Fitting a nanobody to a protein-tyrosine-phosphatase

How do you grip a surface where greasy and charged side chains sit side by side? Our site on a protein-tyrosine-phosphatase from Otomorpha mixes tryptophan, leucine and histidine with glutamate and lysine, so a binder must cover nonpolar patches without stranding polar groups. However plausible they sound, all the structures and binding effects here are computed, and none is measured.

Here is the target: MQVQMAVSQITPTLYLSGIDAALNRAAITSRHITLIVNATVEHISPDYTGVECIRVPVLDQPHASLSEHFDPVAERIHDNKTGNTLVHCTAGRSRSASLVMAYLMKFKGATLLQAHHWVLEARPFIRPNAGFWRQLLEYERRLHGKNSVRMVATSLGVLPEAIDVNKGSEYCLNV

And here is the starting nanobody: EVQLVESGGGLVQAGGSLRLSCVASGITSGINLAAWYRQPPGNERDWVATISRRFIYYADSVKGRFTVSRDNAKNTLYLQMNSLEPEDTATYYCWDMNRDIWGQGTLVTVSS

Structure prediction before any mutation:
Amino acid sequence: MQVQMAVSQITPTLYLSGIDAALNRAAITSRHITLIVNATVEHISPDYTGVECIRVPVLDQPHASLSEHFDPVAERIHDNKTGNTLVHCTAGRSRSASLVMAYLMKFKGATLLQAHHWVLEARPFIRPNAGFWRQLLEYERRLHGKNSVRMVATSLGVLPEAIDVNKGSEYCLNV
Amino acid sequence: EVQLVESGGGLVQAGGSLRLSCVASGITSGINLAAWYRQPPGNERDWVATISRRFIYYADSVKGRFTVSRDNAKNTLYLQMNSLEPEDTATYYCWDMNRDIWGQGTLVTVSS
Repeated sequence: MQVQMAVSQITPTLYLSGIDAALNRAAITSRHITLIVNATVEHISPDYTGVECIRVPVLDQPHASLSEHFDPVAERIHDNKTGNTLVHCTAGRSRSASLVMAYLMKFKGATLLQAHHWVLEARPFIRPNAGFWRQLLEYERRLHGKNSVRMVATSLGVLPEAIDVNKGSEYCLNV
Repeated sequence: EVQLVESGGGLVQAGGSLRLSCVASGITSGINLAAWYRQPPGNERDWVATISRRFIYYADSVKGRFTVSRDNAKNTLYLQMNSLEPEDTATYYCWDMNRDIWGQGTLVTVSS
């Protein structure tokens, strides 16, 4: 029963989840959360004492504009010095994951590929939609002047692919 | 309180080899997502390699010459550097990405 309630720790001060954990007062309190980023249209954050909530009211759809929120959300996450931050959406798989990846690129210097793998290590079932991937690519180019990921048409749809890296498979085979 | 310490740097002739170590202290769960970076003198810090539980990735500039490995019983990340070239001269840093901790670096100088 842990999958839908799971709270994924991304950095020492940053957490990612779906809605169930965001509604769980004990989960918020035990992690010393003082900032909640609510990346949903449909859910209202509870009024927790000592916790600021900011809302990013974007649907999980490829044409929804998430990228206009990348800078202000990343800056607010970075500037939270009073406690820890939770970023969530409904499932914790697309909208909130994309906002966290943008933050990692802006303030931790990660490439988009690194940011994606960073979040995957903590939360393996994230899956930003293809439109959010395109917005993240544009953001990476703006921040770093180049891209680590491109979008590729495949038989399974338009998917992200690593640019110009050589995979070492020795450690991946034993998972 | 959690610290990373790189070691193994030094002076080596072109064509030579070095093995760098990055030891994490103050942790109990190992190094699961990490990267090696290098900073050549007077230049920006450049990515070298990333290692996770599922993936290992290398920059094109080190392809076939460098190998990343890890020993989580010792909380240690390694960078084996073969066929070294003068352009590999840099301070090498490890980054424990999940914990967001950088080491202080170890200098590698490759002479011609």

We number sequentially along each chain, without an antibody numbering scheme. At the outset, the binder's CDR2 lies along the target helix carrying His117 and Glu121, CDR1 and CDR3 meet target Trp118, and the framework reaches target Gln114 and Val165. Each mutant is built on the current lead, initially this design, and compared with it.

1. We begin with Y57D: predicted affinity falls below the current lead's. Binder Tyr57, in CDR2, rests against target Leu113, His117 and Val165 and hydrogen-bonds to His117. With a short, charged aspartate there, the model finds no reliable pose, so we cannot see which contacts survive.

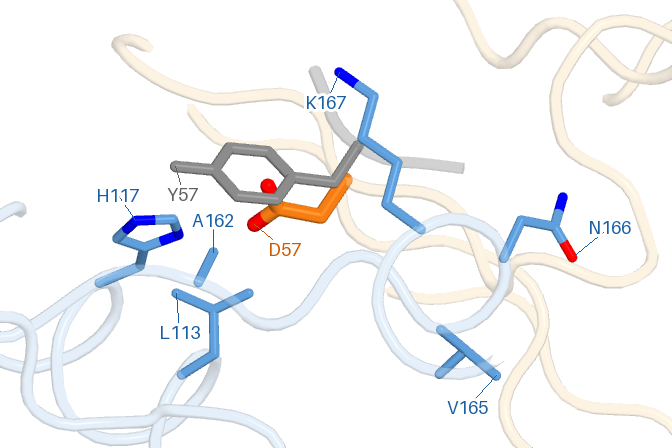
Y57D near target Leu113, His117 and Val165, with the old side chain gray, the new one orange and target residues blue. The close-ups each come from a single predicted structure, whose polar contacts are dashed; the text goes by what most predictions agree on, which may be fewer bonds.

2. Next is S52D/R54I, and predicted binding worsens sharply. In CDR2, Ser52 hydrogen-bonds to target Glu121, and Arg54 to the backbone of target Leu120. The mutant has no trustworthy placement. Aspartate may repel the glutamate, and isoleucine has no side-chain donor, but we cannot separate the two swaps.

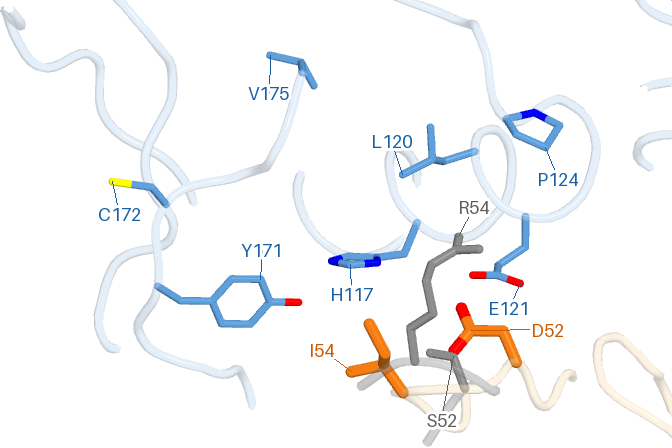
S52D/R54I near target Leu120 and Glu121.

3. So, A35P versus the current lead: the mutant is predicted to bind far more weakly. Binder Ala35, at the end of CDR1, only grazes target Gln114, so contacts hardly explain why the pose becomes uncertain. Proline may distort the nanobody's own backbone.

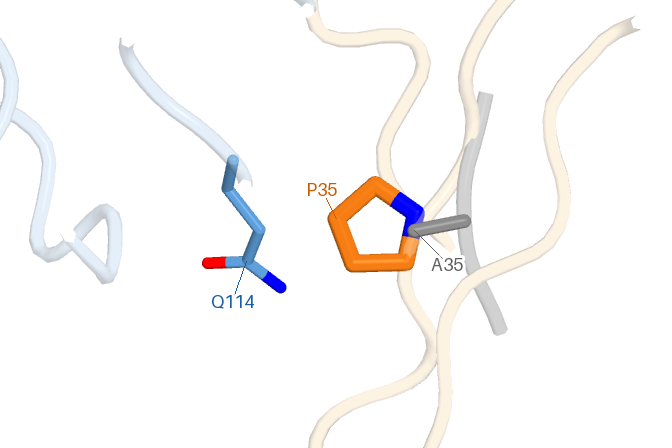
A35P near target Gln114.

4. I56R/Y57D likely makes a looser binder, by prediction. Binder Ile56 lies against target Gly168 and Tyr171, with a backbone hydrogen bond to Gly168. Two hydrophobic CDR2 side chains become charged, and no dependable pose emerges. Y57D alone already sets this design back, so arginine's share is unclear.

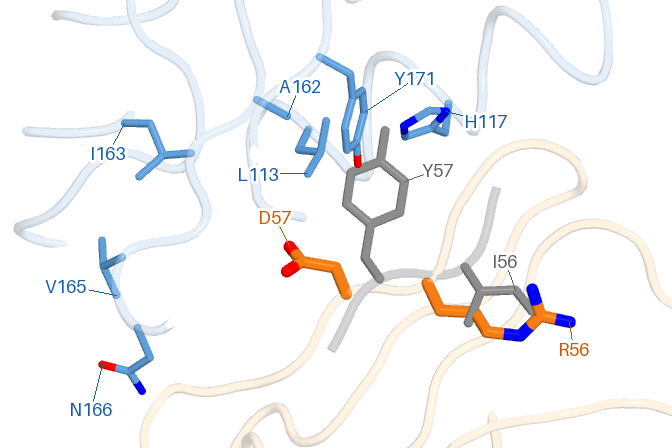
I56R/Y57D near target His117, Val165 and Tyr171.

5. Now L33M: predicted affinity improves. In CDR1, leucine touches target Trp118 and Glu121, whereas methionine touches Trp118 and His117. Its flexible, unbranched chain plausibly fits these two rings better. Binder Arg54 also gains a backbone hydrogen bond to target Glu121. This mutant becomes the current lead.

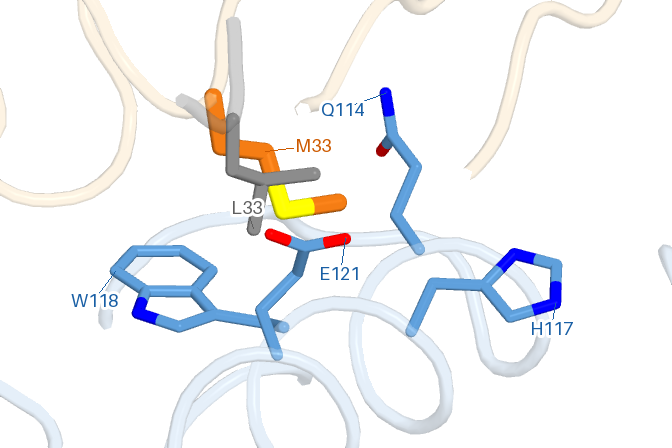
L33M near target His117, Trp118 and Glu121.

6. We come to Y57D with Met33 in place, and predicted binding roughly holds. Aspartate keeps tyrosine's hydrogen bond to target His117 and trades close packing there for contact with target Leu113. Binder Trp47 gains target Gln114, but binder Arg54 loses its bond to target Leu120, and binder Tyr58 releases target Asn166 and Gly168. The swap's cost evidently depends on its background. We keep Tyr57.

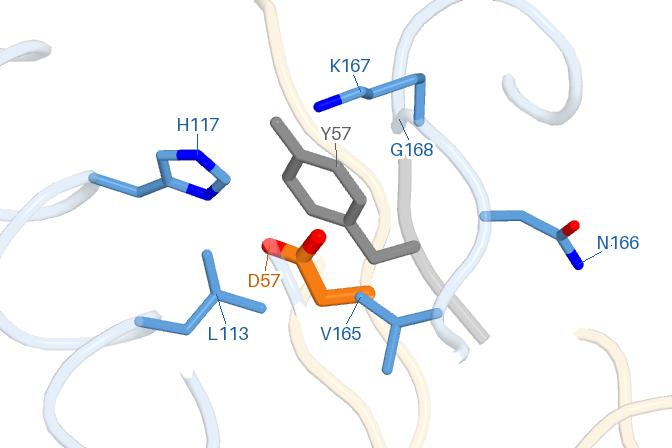
Y57D near target Leu113 and His117.

7. Set F55H against the current lead, and the mutant is expected to bind much more weakly. Binder Phe55, in CDR2, covers target His117 and Leu120. Histidine is smaller and more polar, perhaps too much so for that patch, and the model cannot settle on a pose.

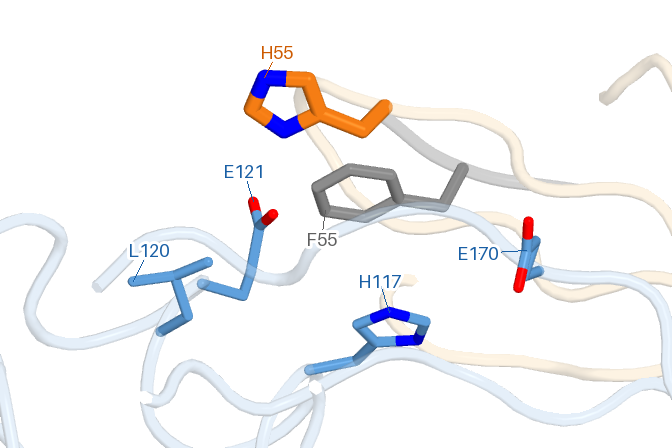
F55H near target His117 and Leu120.

8. N98F likely makes a much tighter binder in the model. The CDR3 asparagine only brushes target Ile10, Thr11, Pro12 and Trp118. Phenylalanine lies firmly along target Gln9 through Pro12, probably burying surface that the small amide leaves exposed. Binder Ser52 loses some packing with target Glu121, but we carry Phe98 forward.

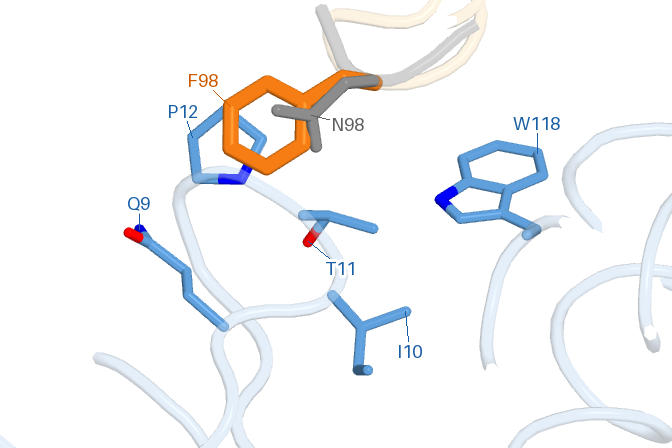
N98F near target Gln9, Ile10, Thr11 and Pro12.

9. With M33N, predicted affinity drops steeply. Methionine nestles against target His117 and Trp118, which the shorter, polar asparagine scarcely reaches. Binder Ile56 also loses packing with target Gly168, and binder Trp95 with target Lys108. Position 33 seems to need nonpolar reach.

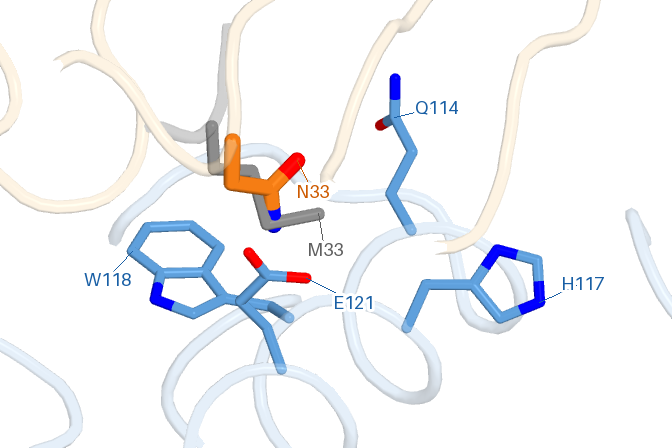
M33N near target His117 and Trp118.

10. For F55K, predicted binding worsens greatly. The binder's ring here contacts target His117, Leu120 and Leu173, and lysine yields no credible pose. A flexible, charged chain is presumably a poor substitute for a flat face among leucines.

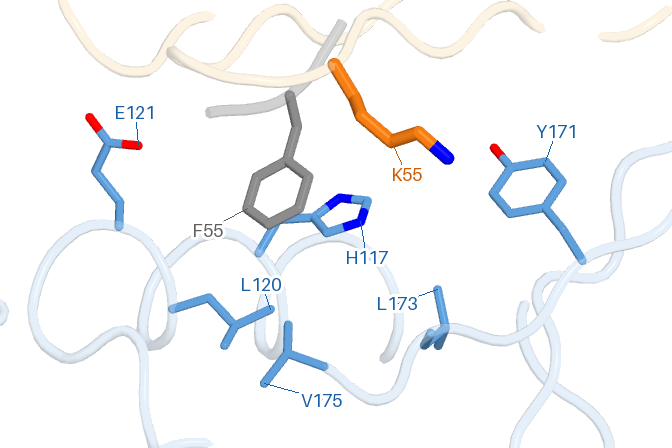
F55K near target His117, Leu120 and Leu173.

11. So, Y57G versus the current lead: the mutant is predicted to bind tighter. Glycine gives up tyrosine's contacts with target Leu113, His117 and Val165, and the pose shifts. Binder Ile56 and Tyr58 lose their backbone bonds to target Gly168 and Asn166. In exchange, framework Trp47 and Asp60 gain backbone hydrogen bonds to target Asn166 and Asp164, respectively, and Asp60 forms a salt bridge with target Lys167. Removing the side chain may let the nanobody seat better. We keep Gly57.

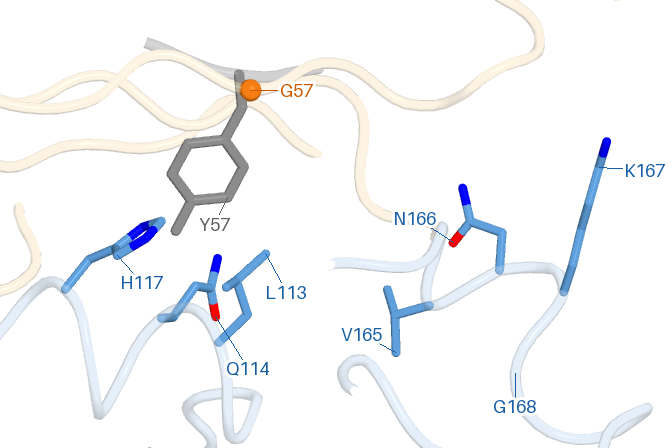
Y57G near target Leu113, His117 and Val165.

12. S52G/F98V likely gives a far looser binder, as modelled. Glycine removes the hydroxyl that bonds to target Glu121, while valine offers much less surface to target Gln9 through Pro12. No convincing pose remains, and either swap could be responsible.

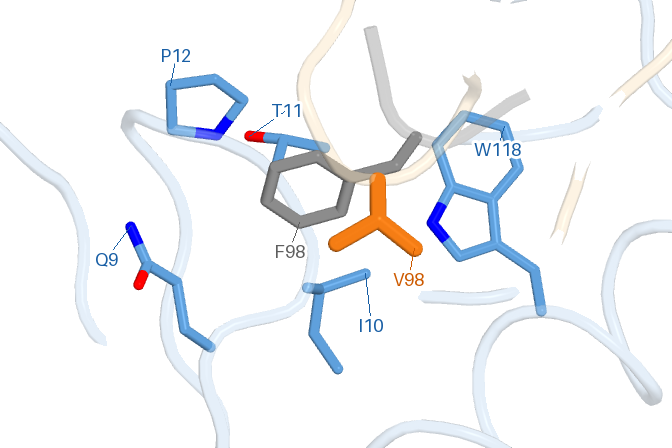
F98V near target Gln9, Ile10, Thr11 and Pro12.

13. Now F98L/D100W: predicted affinity is greatly diminished. Both swaps are in CDR3. One removes the ring beside target Ile10 and Pro12, and the other puts a bulky, neutral group where aspartate forms a salt bridge with target Lys108. The placement becomes unreliable, and this pair cannot apportion the loss.

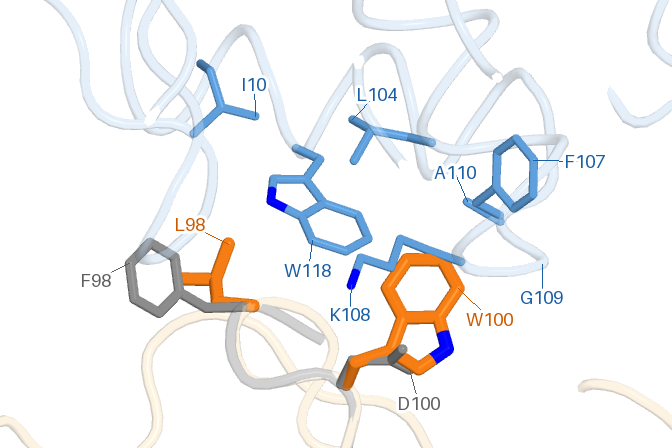
F98L/D100W laid onto the earlier design's pose, near target Ile10, Lys108 and Trp118.

14. We turn to W95F/D100Q, where predicted binding deteriorates sharply. Binder Trp95, in CDR3, spans target Lys108, Ala110 and Trp118. Phenylalanine is smaller, and glutamine lacks the charge that pairs Asp100 with that lysine. Either change might explain why no firm pose is found.

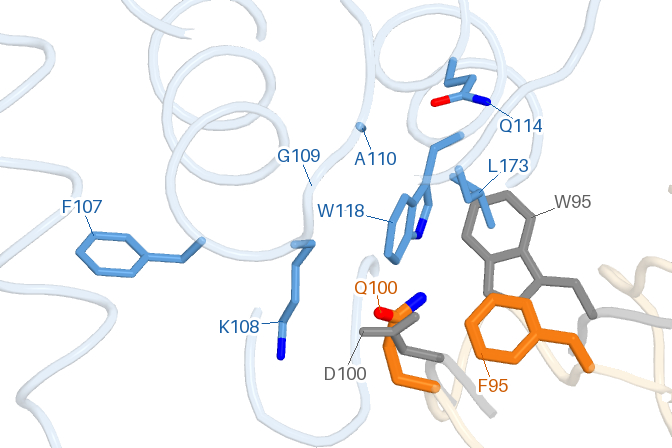
W95F/D100Q near target Lys108, Ala110 and Trp118.

15. Compare R53H/F55Y with the current lead: the mutant is expected to bind more tightly. Binder His53 trades arginine's salt bridge with target Glu121 for a hydrogen bond, keeping the backbone bond and the packing. Binder Tyr55 stays on target His117 and exchanges Leu120 for Leu113, while binder Ser52 loses its bond to Glu121. The two rings may suit the helix better, though neither is tested alone. Both go forward.

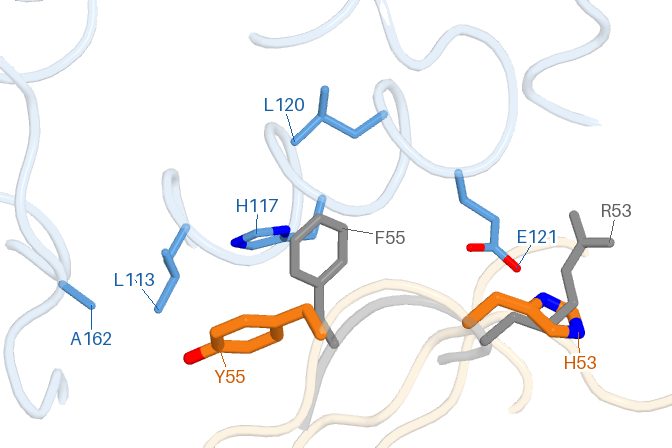
R53H/F55Y near target Leu113, His117, Leu120 and Glu121.

16. F98L on its own likely makes a much looser binder, by prediction. Leucine is still hydrophobic, yet without the binder's ring along target Gln9 through Pro12, the pose is no longer dependable. Shape and size appear to matter as well as greasiness.

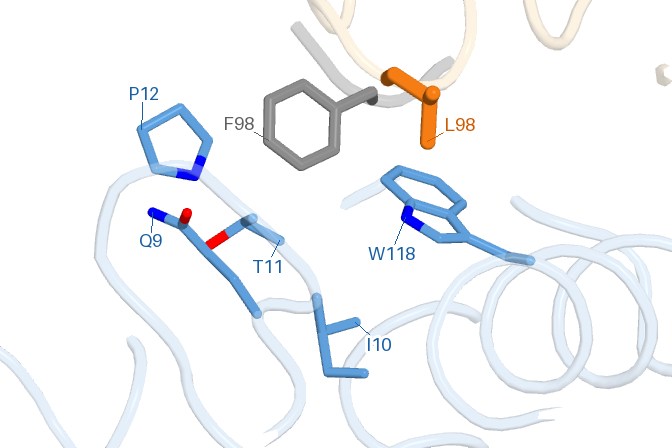
F98L near target Gln9, Ile10, Thr11 and Pro12.

17. With R54M, predicted affinity declines. Binder Arg54 now lies against target Leu120 and Pro124, whereas methionine leaves both and only skims target Glu121. Arginine's contribution here seems to come from its reach and packing.

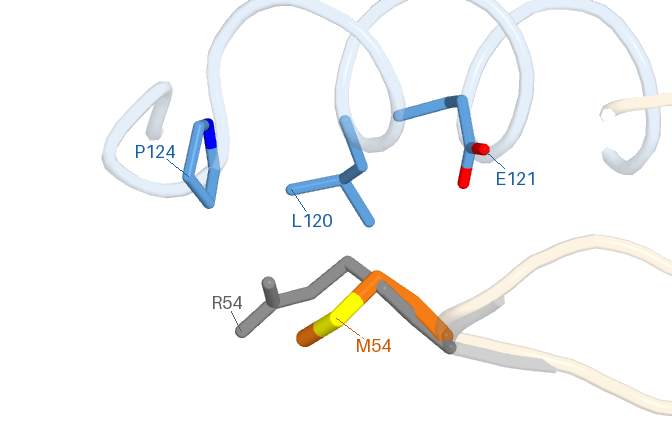
R54M near target Leu120, Glu121 and Pro124.

18. For F98R, predicted binding worsens greatly. Arginine brings charge and flexibility where the binder's phenylalanine covers target Gln9 through Pro12, and the model cannot place the mutant with assurance. Bulk alone apparently does not replace the ring.

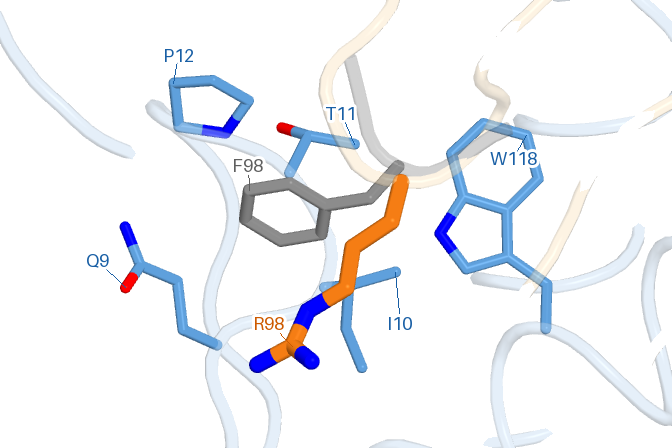
F98R near target Gln9, Ile10, Thr11 and Pro12.

The best design overall is mutant 15, carrying L33M/R53H/F55Y/Y57G/N98F. Its interface is modelled with confidence, and it is predicted to bind far better than the starting nanobody.

Here is its sequence: EVQLVESGGGLVQAGGSLRLSCVASGITSGINMAAWYRQPPGNERDWVATISHRYIGYADSVKGRFTVSRDNAKNTLYLQMNSLEPEDTATYYCWDMFRDIWGQGTLVTVSS

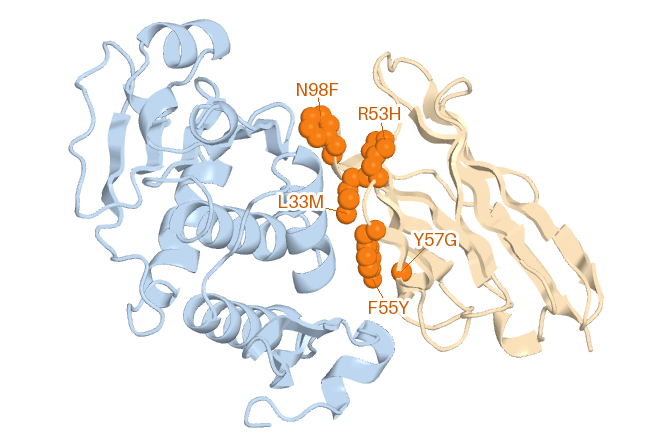
The final complex, with the target pale blue, the binder pale orange and side chains that differ from the start as orange spheres.

So what does this target want? The predictions favor phenylalanine at binder position 98, along target Gln9 through Pro12, and methionine at 33, against target His117 and Trp118. They favor phenylalanine or tyrosine at 55 on target His117, with tyrosine tested only alongside His53, which hydrogen-bonds to target Glu121. They also prefer arginine's reach at 54, and glycine at 57, which accompanies a pose pairing binder Asp60 with target Lys167.

Binder Trp95 and Asp100 hold target Lys108 and look worth keeping, as does Ser52, although these are changed only in paired swaps. Binder Tyr37, Trp47, Thr50 and Met97 also make contact but remain untested. The predictions argue against a short polar side chain at 33, proline at 35, histidine or lysine at 55, and leucine or arginine in place of the ring at 98.